# Fitting a nanobody to a stress responsive A/B barrel domain

The helical face of this stress responsive A/B barrel domain from Bacteroidia mixes small hydrophobic side chains with acids and bases. A binder must cover the greasy surface without stripping water from charges it cannot pair.

Target sequence: MIKHVVLFKFKKELEESARTKKLSELKQALDDLKNHIPELISIETGINANPQESYDLSLISEFKGWDELKAYVVHPEHQKVAVIIRKMLDERACVDYEV

Starting nanobody (VHH): EVQLLESGGGEVQPGGSLRLSCAASGFTFSTFYMSWYRQAPGKQREWVSTITTRGLTNYAESVKGRFTISRDNAKNTLYLQMSSLRAEDTAVYYCAALDIAKLNLSDILKPLEYYWGQGTLVTVKP

The predicted pose of the binder on its target:
């Protein structure tokens, strides 16, 4: 089993309310991927609630193996969300580990 | 040189069946993810189905249950068995190949780089 753990830091936007709305929409889009991508065993997203931290969104996901993670990455539904993230992204950190 | 050559397109009646083939050369077929895409006149190219190196299959909702993707690694050939065809399935169908060994998991947000065939026309009569 593979855990795919990602932290996203997004570019500063014009308005705080607009930024909050975009984060919520992105969280929903990521959570919905489980409904479309069979290789995705589980997905949990979290919006940062600690104003002292600089990263905005966490993603914790689980796959049977490396082949399933790769299938998830290339899946067209994931690619749709990846386009949105790429436009907003400042920094990304990722740890992939076996369990 | 990567080459992808589609065949098997043609005209069919609604409810009919076709089998598309894609002959591949110039790369190690068994190590690539293979996909079918289609493009109807005036529309964007849309994903139809993908088969991984291990044979995992995924389908667009619009074709699930009607289309079956398969591959024969010994013949370097990708197939799409289409059944219960409808007028909205009319399109040019493209074979696409992705070198999964070049997929960079540390930069998975970059656009995927596919190799494309020239396409084969499927026409479902109204």

All structures and outcomes were computed by comparing predicted interfaces, and none was measured. Numbering is sequential along each chain, with no antibody scheme. Residues belong to the binder unless assigned to the target, and the incumbent means the best design so far.

## Variant 1

Leu56Ile + Ile108Asp left predicted binding about the same, so the starting design stayed. In CDR2, Ile56 kept leucine's contacts with target Glu39 and Glu68 and added target Asp67. In CDR3, Asp108 still touched target Val73 and replaced packing against target Arg92 with a salt bridge. The cost of desolvating aspartate may have offset that pairing.

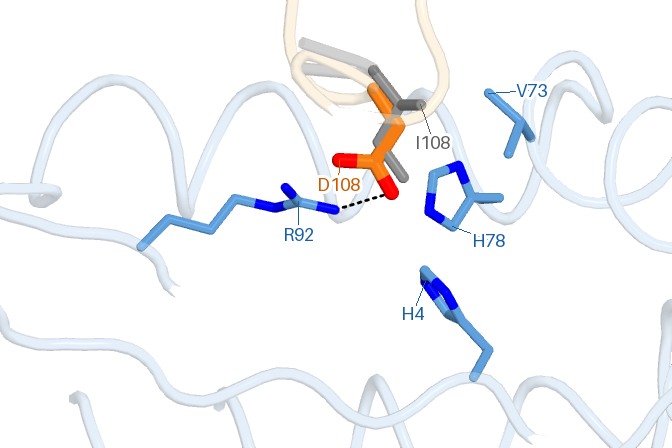
Ile108Asp near target Val73 and Arg92, with the old side chain gray, the new orange and target residues blue. Dashes in these pictures mark polar contacts in a single prediction; the text counts only contacts that most of the models share.

## Variant 2

Introducing Tyr33His + Leu56Arg + Leu105Lys sharply lowered predicted affinity. Tyr33 in CDR1 had covered target Lys70, Ala71 and Val74, and Leu105 had also touched that lysine. Repulsion from Lys105 was plausible, but no reliable pose emerged to show it.

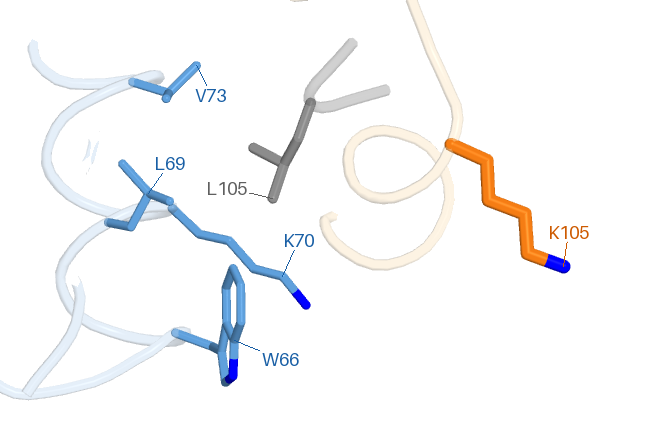
Leu105Lys laid onto the earlier design's pose, near target Trp66, Leu69, Lys70 and Val73.

## Variant 3

Modelled binding with Tyr33Thr + Ser106Glu + Pro111Asp worsened greatly, and the binder could not be placed confidently. Ser106 had only grazed target Arg92, so losing the tyrosine ring or proline's packing against target Arg86 seemed likelier causes.

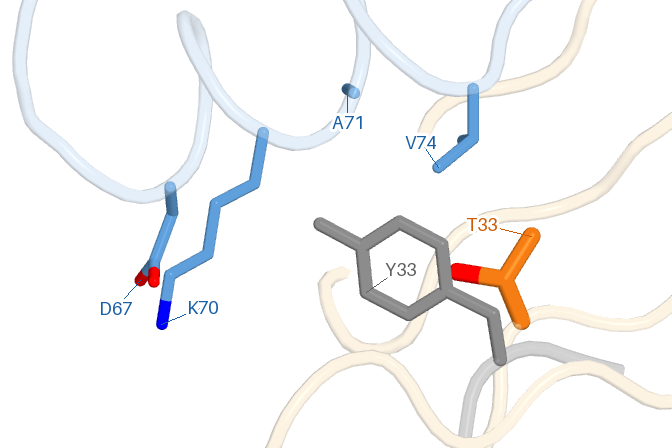
Tyr33Thr with target Lys70, Ala71 and Val74.

## Variant 4

The Leu109Glu + Pro111Glu mutant was expected to bind much like the incumbent and was not kept. Glu109 lost leucine's contact with target Ala82 but retained the backbone hydrogen bond to target Arg86, which Glu111 scarcely reached. Neither acid formed a salt bridge.

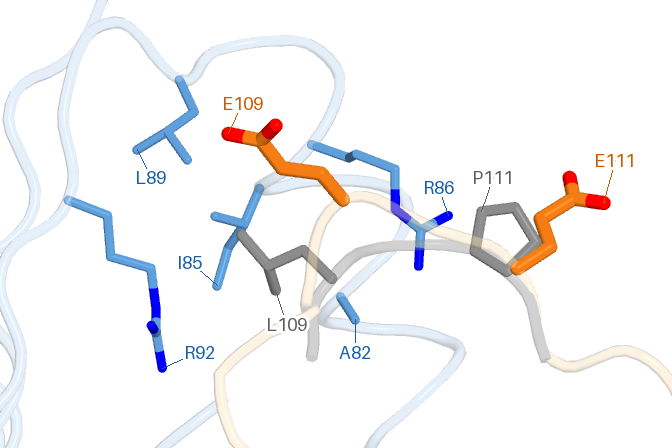
Leu109Glu + Pro111Glu near target Ala82, Ile85 and Arg86.

## Variant 5

Arg54Lys + Leu56Ile + Lys110Ala improved predicted binding and became the incumbent. Lys54 still touched target Asp67 but lost arginine's salt bridges to it and to target Glu68. Ile56 again added contact with that aspartate, while position 110 stayed peripheral. These contacts did not readily explain the gain.

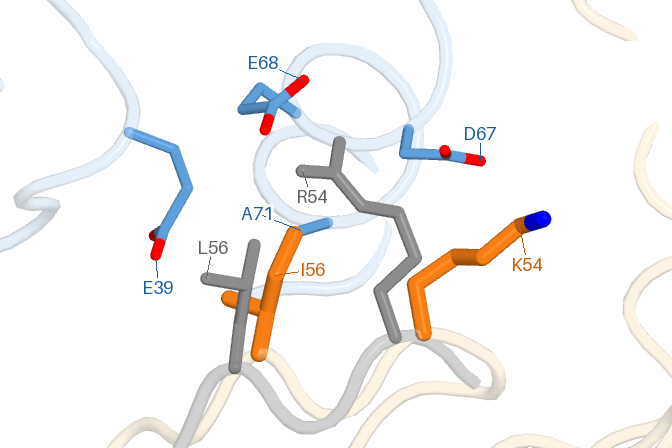
Arg54Lys + Leu56Ile near target Glu39, Asp67 and Glu68.

## Variant 6

Introducing Ile100Met + Leu103Phe raised predicted affinity, and both CDR3 mutations were carried forward. Met100 settled against target Val74, which isoleucine had only brushed. Position 103 shifted from target Lys70 and Val73 to target Val73 and Val74. Together they probably buried the valines better.

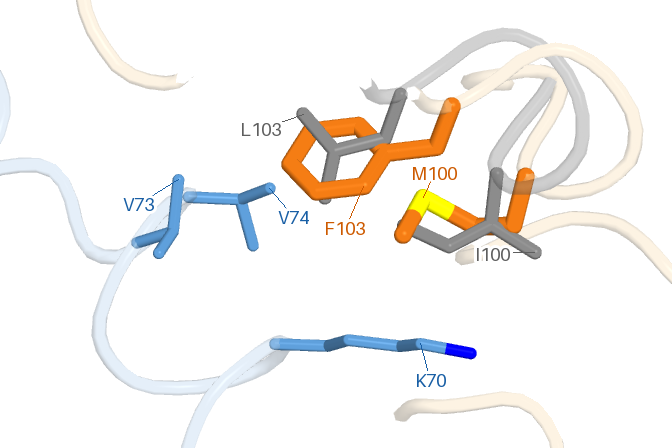
Ile100Met + Leu103Phe beside target Lys70, Val73 and Val74.

## Variant 7

Computed binding with Thr57Ile + Ile108Asp improved, making this the incumbent. Asp108 again paired with target Arg92, and Phe103 gained target Lys70. Thr57 had grazed target Glu39, whereas Ile57 made no lasting contact. The same salt bridge had accompanied no gain in variant 1, so it could not take sole credit.

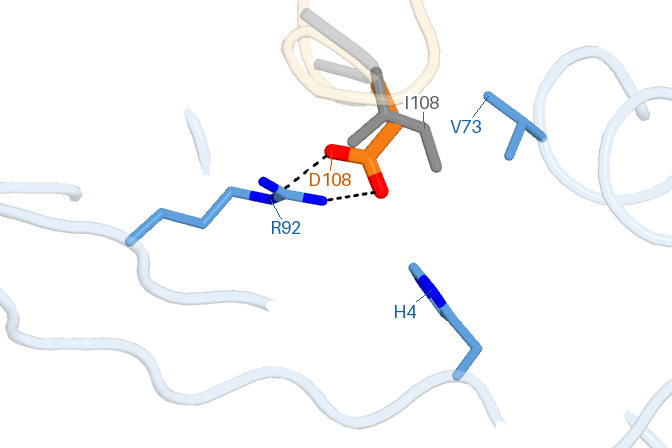
Ile108Asp beside target His4, Val73 and Arg92.

## Variant 8

The Leu98His + Leu112Gln mutant was predicted to bind far less avidly than the incumbent. Both leucines had pressed against target Val74. His98 hardly reached it, and Gln112 kept only target Gln79, suggesting that the valine needed its nonpolar cover.

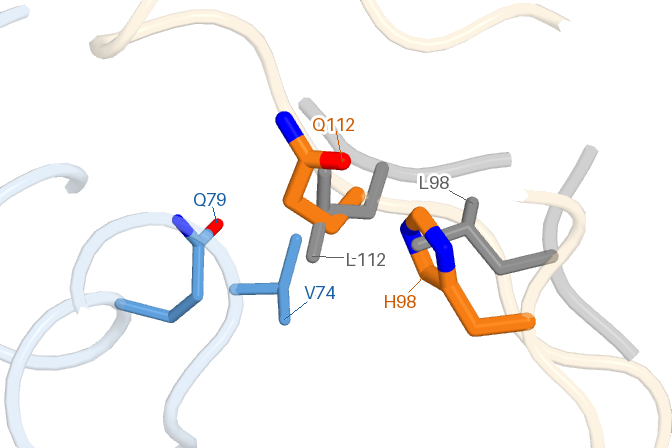
Leu98His + Leu112Gln near target Val74 and Gln79.

## Variant 9

Tyr33Trp + Leu112Asn severely impaired modelled binding. Trp33 added target Ala71, and Asn112 added hydrogen bonds to target Gln79 and the backbone of target Val74. However, Ile56 lost target Asp67, Glu68 and Ala71. The new polar bonds perhaps could not repay desolvation and disturbed packing.

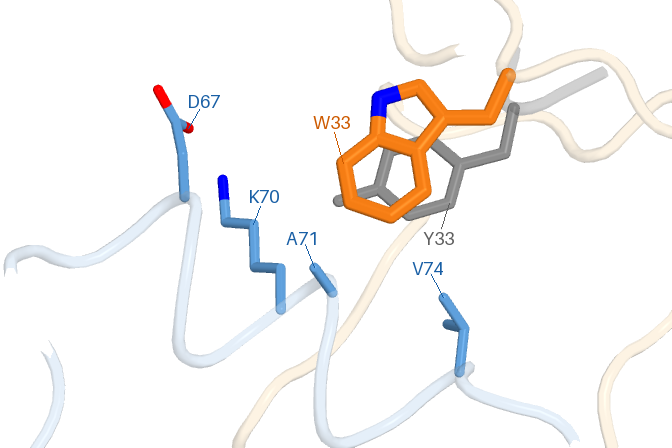
Tyr33Trp with target Lys70, Ala71 and Val74.

## Variant 10

Introducing Leu98Trp + Leu109Trp greatly lowered predicted affinity and left no trustworthy pose. Leu98 had fitted against target Val74, and Leu109 against target Ala82 and Ile85. Either indole may have been too bulky.

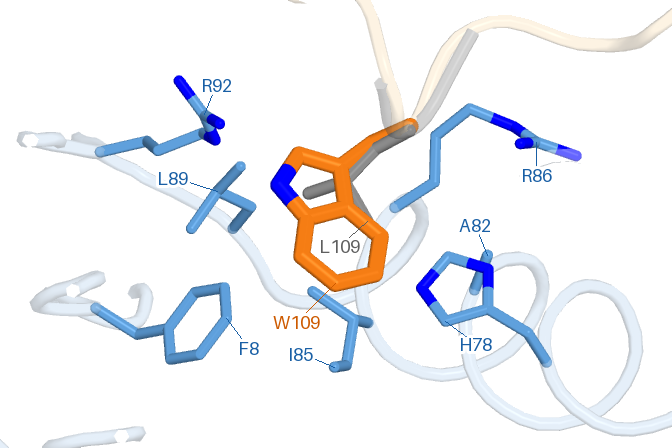
Leu109Trp with target Ala82, Ile85 and their neighbours.

## Variant 11

Predicted binding with Met100Glu + Ser106Tyr + Leu112Phe worsened. Tyr106 gained packing against target Arg92, and Phe112 added target Val73. Glu100 replaced methionine's packing against target Lys70 with a salt bridge but lay near target Asp67, where repulsion may have outweighed the gains.

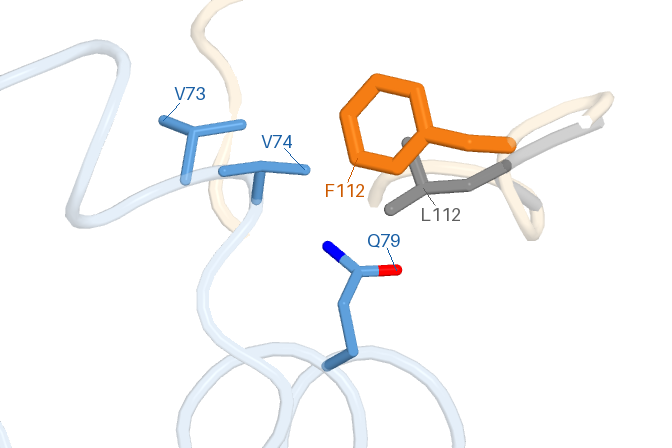
Leu112Phe near target Val73, Val74 and Gln79.

## Variant 12

The Tyr33Ile + Lys54Arg mutant was expected to bind far more weakly than the incumbent. Ile33 kept target Val74 but lost target Lys70, and Phe103 lost both. Arg54 touched target Asp67 without recovering its salt bridges. Since the starting design had accommodated arginine, the missing ring was the stronger suspect.

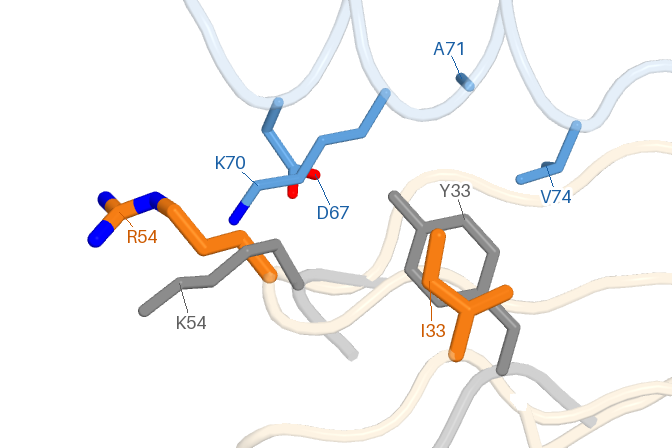
Tyr33Ile + Lys54Arg near target Asp67, Lys70 and Val74.

## Variant 13

Ile56Leu + Asp108Ile impaired predicted binding. Leu56 lost target Glu39 and Ala71, and Ile108 touched target Arg92 without a salt bridge. This reversed the pair that had been neutral in variant 1, so its value apparently depended on the surrounding sequence.

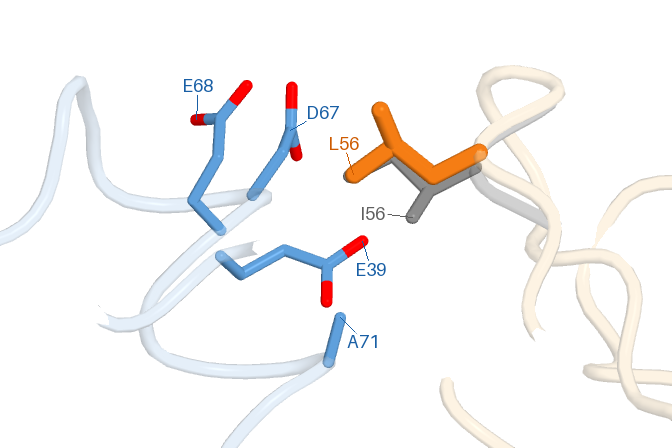
Ile56Leu with target Glu39, Asp67, Glu68 and Ala71.

## Variant 14

Introducing Tyr33Ala + Phe103Ile lowered computed affinity. Ala33 made no persistent contact, and Ile103 kept target Val74 while losing target Lys70 and Val73. Removing both rings probably left that helix poorly covered.

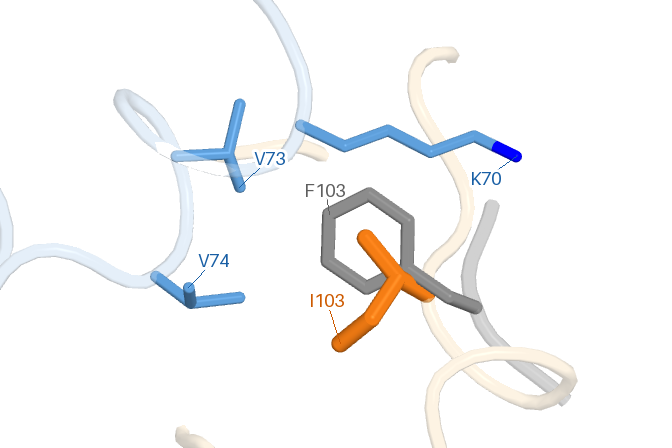
Phe103Ile beside target Lys70, Val73 and Val74.

## Variant 15

Modelled binding with Leu98Tyr + Met100Trp worsened. Trp100 gained target Val74, but Tyr98 lost it, and Tyr33 and Leu105 slipped off target Lys70. The added bulk may have displaced well-fitted neighbours.

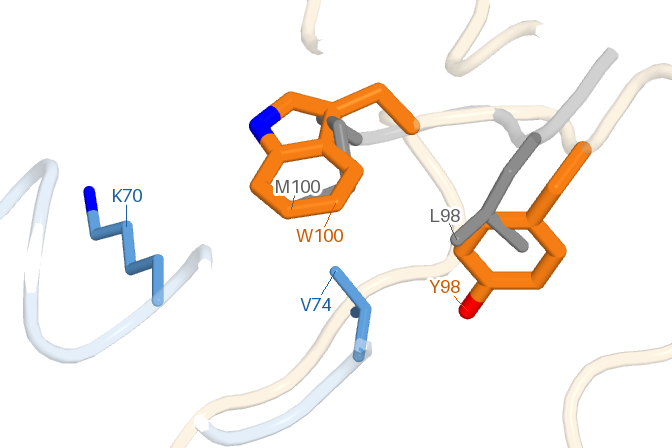
Leu98Tyr + Met100Trp near target Lys70 and Val74.

## Variant 16

The Ile57Thr + Phe103Leu mutant was predicted to bind much less avidly than the incumbent. Leu103 missed target Val73, and Ile56 lost target Glu39 and Asp67. Neither residue at position 57 made steady contact, so any effect there was probably indirect, perhaps through CDR2 shape.

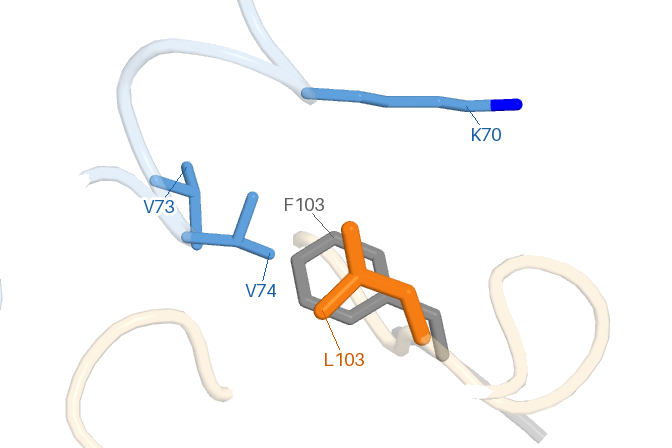
Phe103Leu beside target Lys70, Val73 and Val74.

## Variant 17

Asn58Val + Leu98Lys + Asp108Gly badly impaired predicted binding, with no dependable pose. The mutations removed the side chains that had hydrogen-bonded to target Glu39, covered target Val74 and paired with target Arg92, respectively. Their separate costs remained unknown.

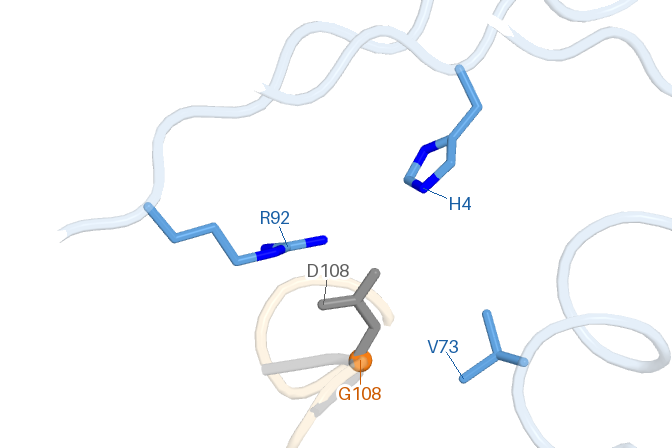
Asp108Gly with target His4, Val73 and Arg92.

## Variant 18

Introducing Tyr33Ile + Asn58Lys + Asp108Asn steeply lowered expected affinity and left the placement uncertain. Possible causes included losing the ring over target Lys70, the amide bonded to target Glu39 and the charge facing target Arg92.

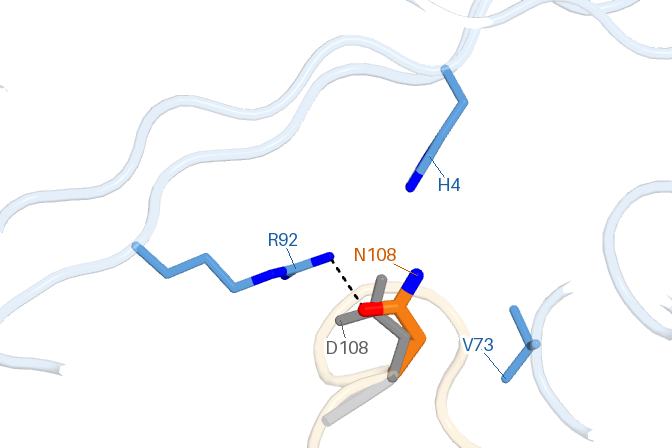
Asp108Asn with target His4, Val73 and Arg92.

## What the predictions favored

The best design was variant 7, predicted to bind far better than the start, with a confidently modelled interface. It carried Arg54Lys + Leu56Ile + Thr57Ile + Ile100Met + Leu103Phe + Ile108Asp + Lys110Ala.

Final sequence: EVQLLESGGGEVQPGGSLRLSCAASGFTFSTFYMSWYRQAPGKQREWVSTITTKGIINYAESVKGRFTISRDNAKNTLYLQMSSLRAEDTAVYYCAALDMAKFNLSDDLAPLEYYWGQGTLVTVKP

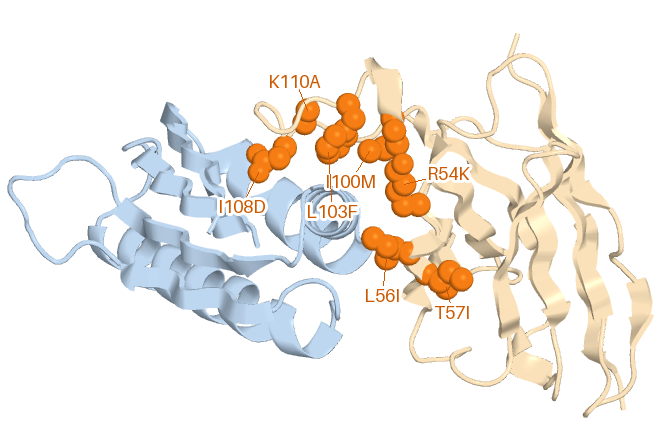
The final complex, with the target pale blue, the binder pale orange and side chains changed from the start as orange spheres.

The predictions favored fitted, largely nonpolar cover over target Lys70, Val73 and Val74: aromatic Tyr33 and Phe103, aliphatic Leu98 and Leu112, and flexible Met100. Around this core, they favored Ile56 against target Asp67, Glu68 and Ala71, the Asn58 amide bonded to target Glu39, and acidic Asp108 opposite target Arg92, accompanied by Ile57. Positions 109 and 111 tolerated glutamate without benefit.

They disfavored replacing Tyr33 or Asn58, shrinking Phe103, putting polar or bulky residues at 98 or 112, and placing an acid near target Asp67. Because every variant combined mutations, these preferences remained inferences, and extra salt bridges or hydrogen bonds did not guarantee better predicted binding.